Substitutions in a nanobody against FagA

The target is FagA, a bacterial protein, and the sequence used may be one domain of it.

Target sequence: MSFEAHDPQALDHWYWLGTQIRCALDPDEPRLLDQYLGEARYLAGWEGVAAWPLFEKAYNLLLDTGRDPILPWHWRSLCLDYAYRPLCELQRLTTNGSQRRRLRQLSVRMARQDLAPSMSFDHPQQGNQDD

Starting nanobody: QVQLQESGGGLVQAGGSLRLSCAASRSTGILLSMNWYRQPPGMQRELVATILFLGVTAYADSVKGRFTISRDRARNTVYLQMNSLKPEDTGVYYCNAKYLYDDRPRPVQYWGQGTQVTVSS

The site combines a helical surface, including D81, Y84, R85 and L87, with an extended stretch from S118 to D122. Both chains are numbered sequentially, without an antibody numbering scheme. All structures and binding effects here are computed and would need testing by experiment. Each step is compared with the baseline, the best design up to that point.

1. What does R104W do in CDR3? The binder's R104 hydrogen-bonds to target R85 through its backbone. Predicted binding is about unchanged, so the baseline stays. Tryptophan keeps that bond, although neighbouring P105 loses its own to R85. A backbone contact probably depends little on the side chain.

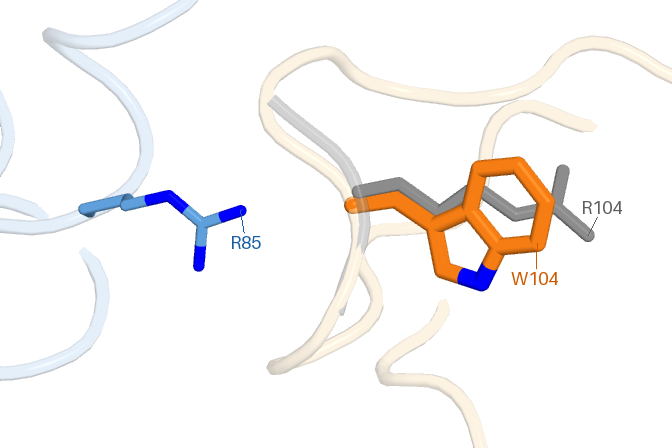
Binder R104W near target R85, with the old side chain gray, the new one orange and target residues blue. Only one of the repeated predictions is pictured each time, with dashes for its possible hydrogen bonds; the text goes by what most predictions agree on, which may be fewer bonds.

2. How do L52V and P105D fare together? In CDR2, L52 touches target A111; in CDR3, P105 rests against target Y82 and bonds to R85 through its backbone. The pair is predicted to weaken binding greatly and is dropped. The model finds no reliable placement for the binder. Shortening the leucine or losing proline's rigidity could be responsible, but the effects cannot be separated.

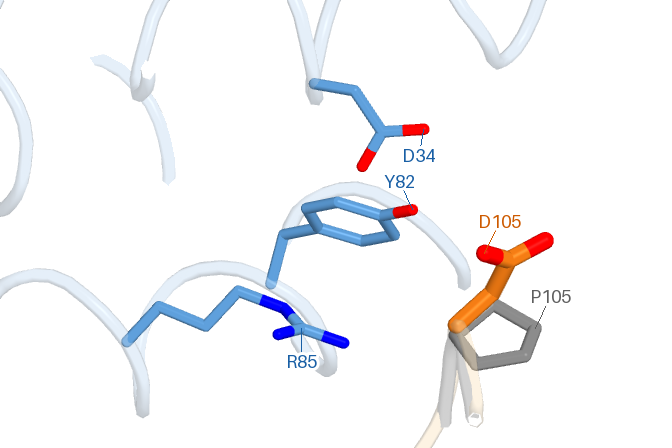
Binder P105D with target D34, Y82 and R85.

3. What follows from R106Y? This CDR3 arginine forms a salt bridge with target D81, lies against L78 and hydrogen-bonds to the S77 backbone. The variant is far less likely to bind, by the model, and is set aside. Its position on the target becomes uncertain. Tyrosine has no positive charge to pair with D81, which probably removes an anchor for the loop.

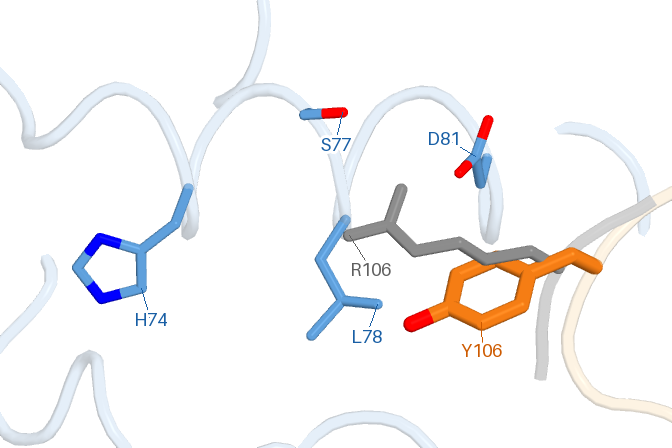
Binder R106Y with target H74, S77, L78 and D81.

4. What happens with Y59I in CDR2? Y59 makes a backbone-to-backbone hydrogen bond with target S120 and leans on D122. The variant is predicted to bind more tightly and becomes the baseline. The S120 bond survives and binder T50 now reaches target L115, while hydrogen bonds from binder T57 to D122 and binder K64 to F121 disappear. Isoleucine favors strand geometry, which may suit this backbone pairing, though the contacts alone do not explain the gain.

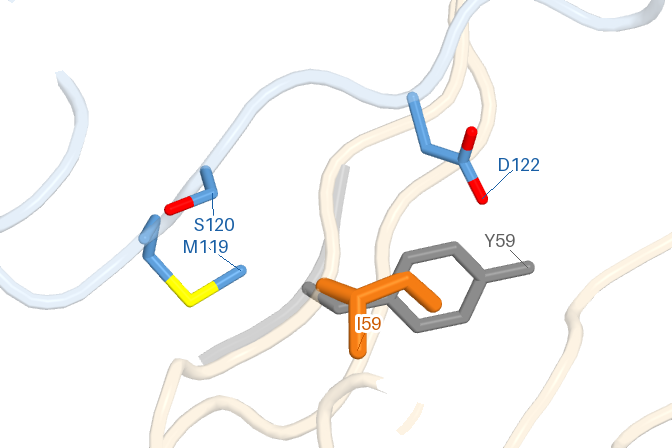
Binder Y59I with target M119, S120 and D122.

5. How does L32R affect the design? L32, in CDR1, sits against target Y84. The variant scores level with the baseline and is not kept. Arginine retains Y84 and adds salt bridges to target D81 and D114, but among other shifts, binder T50, V56 and L100 lose contact with target L115, R104 and R85, respectively. Gains and losses may cancel.

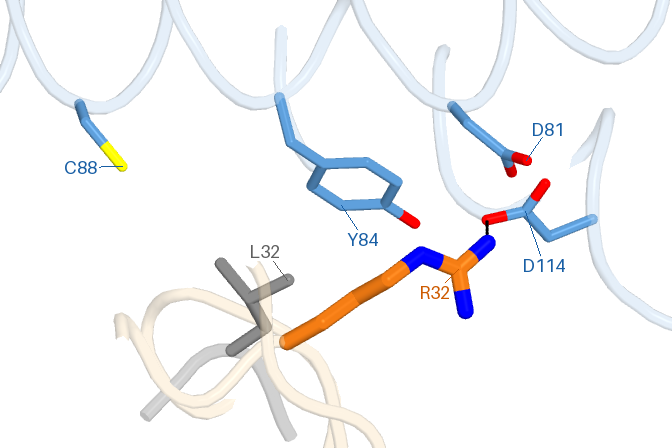
Binder L32R with target D81, Y84, C88 and D114.

6. What is the effect of A58Y? This CDR2 alanine touches target F121. The substitution is predicted to weaken binding sharply and is discarded. No dependable complex emerges. A large ring probably cannot fit where the two backbones run so close together.

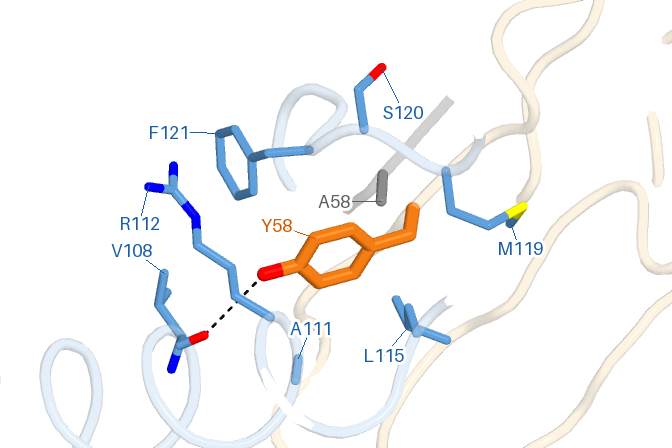
Binder A58Y with target V108, A111, R112, L115 and M119 to F121.

7. What comes of P107T in CDR3? The proline lies against target D81 and Y84. The variant scores above the baseline and replaces it. Threonine keeps both contacts and adds a hydrogen bond to D81, while binder R106 nestles less closely against that aspartate. Unlike proline, threonine can donate hydrogen bonds, which likely suits its acidic neighbour.

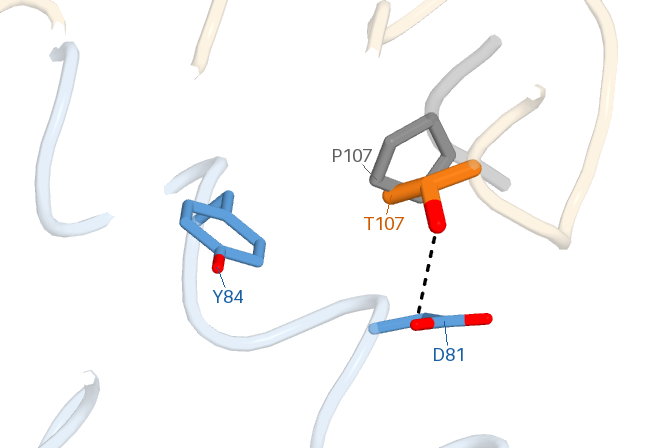
Binder P107T with target D81 and Y84.

8. How do T107P and Q109D perform as a pair? T107 hydrogen-bonds to target D81 and touches Y84, whereas Q109, also in CDR3, has no lasting target contact. The variant is predicted to bind more weakly, so the baseline stands. Proline gives up the hydrogen bond, D109 stays clear of the target, and binder K98 loses its salt bridge to target D114. Undoing step 7 plausibly explains the decline, though Q109D may contribute.

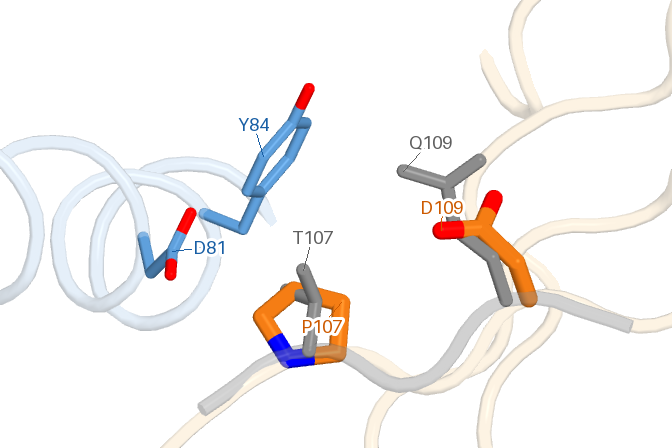
Binder T107P and Q109D with target D81 and Y84.

9. What does A58L do? Here again the alanine rests on target F121. The variant scores below the baseline and is dropped, with a smaller penalty than tyrosine brought. Leucine touches both S120 and F121, and extra contacts appear elsewhere. Taken with step 6, this suggests a cramped space where added bulk costs more than added contact returns.

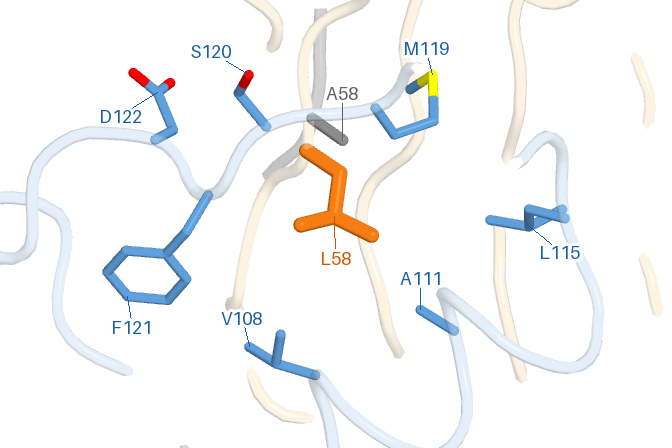
Binder A58L with target V108, A111, L115 and M119 to D122.

10. How does L32F fare? The CDR1 leucine's partner is still target Y84. Phenylalanine is predicted to weaken binding severely and is not adopted. It keeps Y84 and also reaches target L87, so the contacts do not account for the loss. Since long, flexible arginine is tolerated here, the trouble may be the rigid ring's shape.

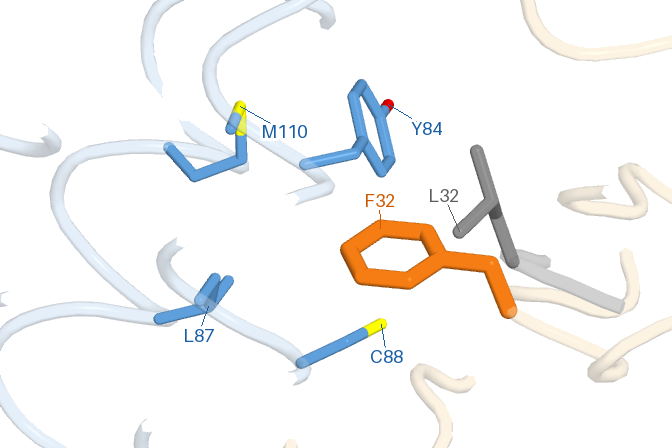
Binder L32F with target Y84, L87, C88 and M110.

11. What results from L54A in CDR2? In the baseline, L54 touches target Q91, L103 and S107. The substitution is predicted to strengthen binding and is carried forward. Alanine keeps only L103, but binder K98 now meets target Y84 and binder R106 settles against S77. A smaller side chain may let the nanobody seat itself better on the helices.

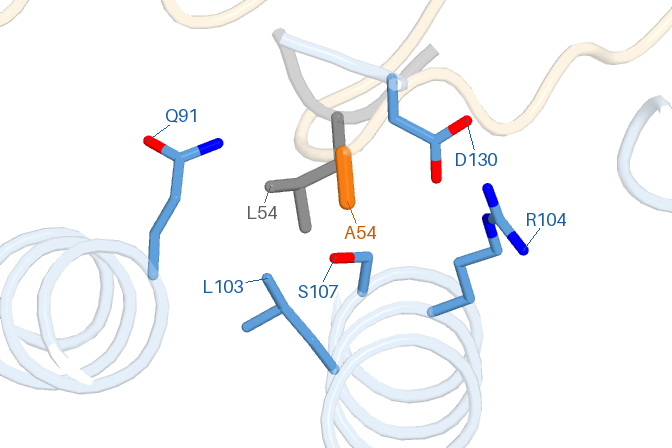
Binder L54A with target Q91, L103, R104, S107 and D130.

12. What about R104M? The binder's R104 still meets target R85 through a backbone hydrogen bond. By the model, the variant is about as likely to bind, and the baseline is retained. Methionine preserves the bond, as tryptophan does, suggesting that this side chain contributes little.

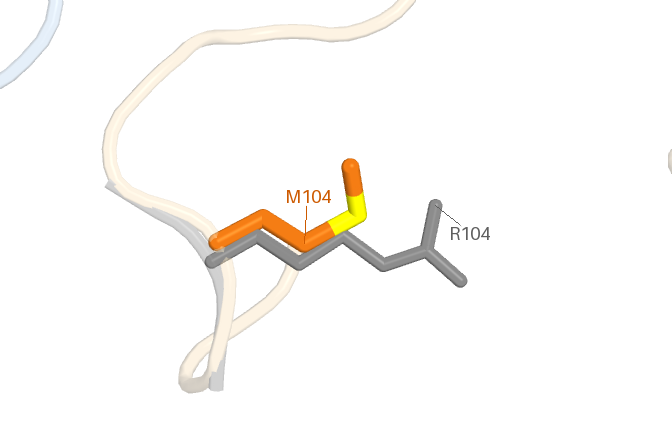
Binder R104M, with no target residue near enough to be drawn.

13. What do L32Q and L52R do together? Binder L32 touches target Y84, and L52 lies against target A111 and F121. The pair scores far below the baseline and is discarded. The model cannot place the binder with any certainty. Putting a charge into the nonpolar patch around position 52 could be costly, but neither substitution is tested alone.

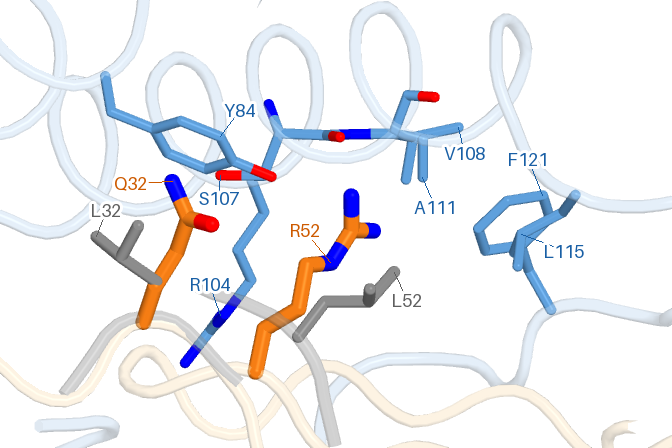
Binder L52R and L32Q, laid onto the earlier design's pose, with target Y84, R104, S107, V108, A111, L115 and F121.

14. How does F53Q play out in CDR2? F53 nestles among target L87, C88, Q91 and L103, and its backbone hydrogen-bonds to S107. The variant is predicted to bind much more weakly and is left behind. The nanobody docks differently, with glutamine only grazing C88 and Q91. The ring probably anchors CDR2 in a largely hydrophobic pocket that a polar amide fills poorly.

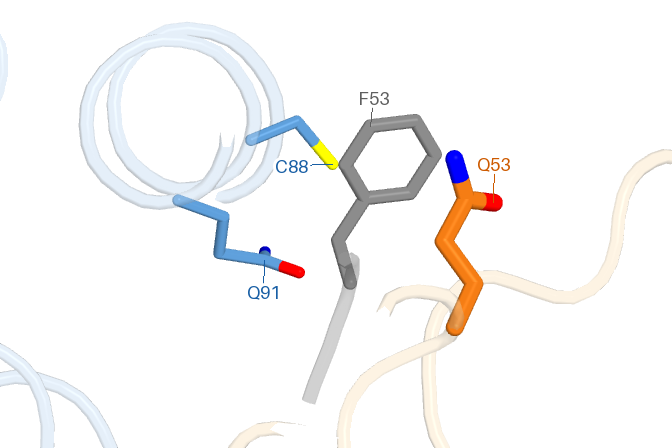
Binder F53Q with target C88 and Q91, the old binder laid onto the new pose.

15. What happens with T57R and I59R in CDR2? These residues pair backbone to backbone with target D122 and S120, respectively, and T57 makes a further hydrogen bond to D122 in the current baseline. The variant is predicted to bind more tightly and becomes the baseline. Both backbone pairings persist, R57 lies along D122 and Q125, and R59 forms a salt bridge with D122. Positive charge likely complements this acidic stretch, though neither arginine can be credited alone.

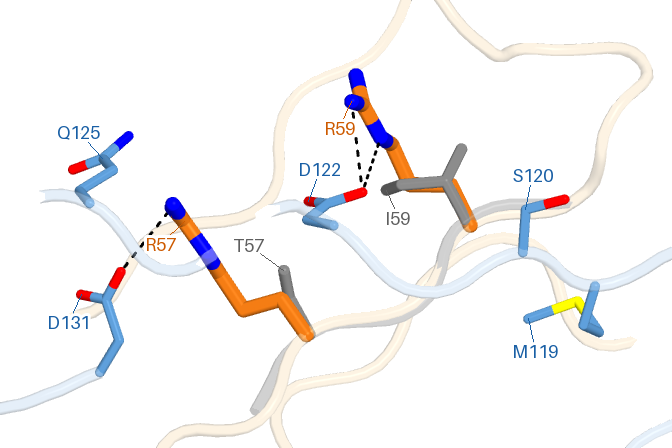
Binder T57R and I59R with target M119, S120, D122, Q125 and D131.

The best design overall comes from step 15. It differs from the start by L54A, T57R, Y59R and P107T, has a confidently modelled interface, and is predicted to bind far more tightly than the starting nanobody.

Final sequence: QVQLQESGGGLVQAGGSLRLSCAASRSTGILLSMNWYRQPPGMQRELVATILFAGVRARADSVKGRFTISRDRARNTVYLQMNSLKPEDTGVYYCNAKYLYDDRPRTVQYWGQGTQVTVSS

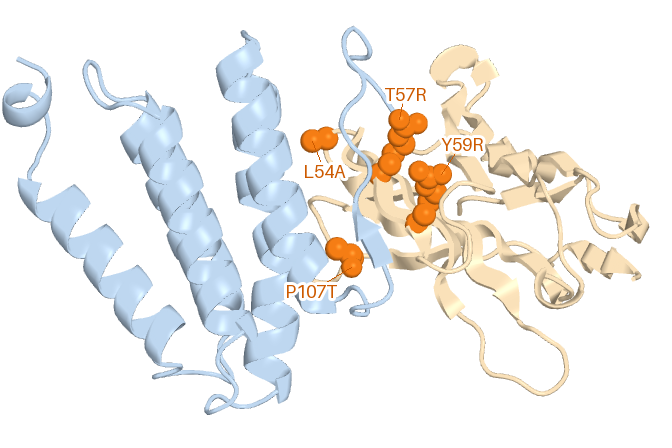
The final complex, with the target pale blue, the binder pale orange and side chains that differ from the start as orange spheres.

On the target's helices, the predictions favor an aromatic ring at binder position 53 to fill the pocket by L87 and L103, with a small residue at 54. Target D81 is best served by arginine at binder 106 and a hydrogen-bond donor such as threonine at 107. Against target Y84, binder 32 accepts leucine or arginine.

Along target S118 to D122, the predictions favor backbone pairing through binder 57, 59 and 61, with arginines at 57 and 59 together near D122, and alanine at 58 against F121. Binder 104 tolerates varied side chains. They argue against bulk at 58, phenylalanine at 32, and losing the ring at 53 or the arginine at 106. Keeping binder L52 and P105 is prudent, although the evidence comes only from paired substitutions.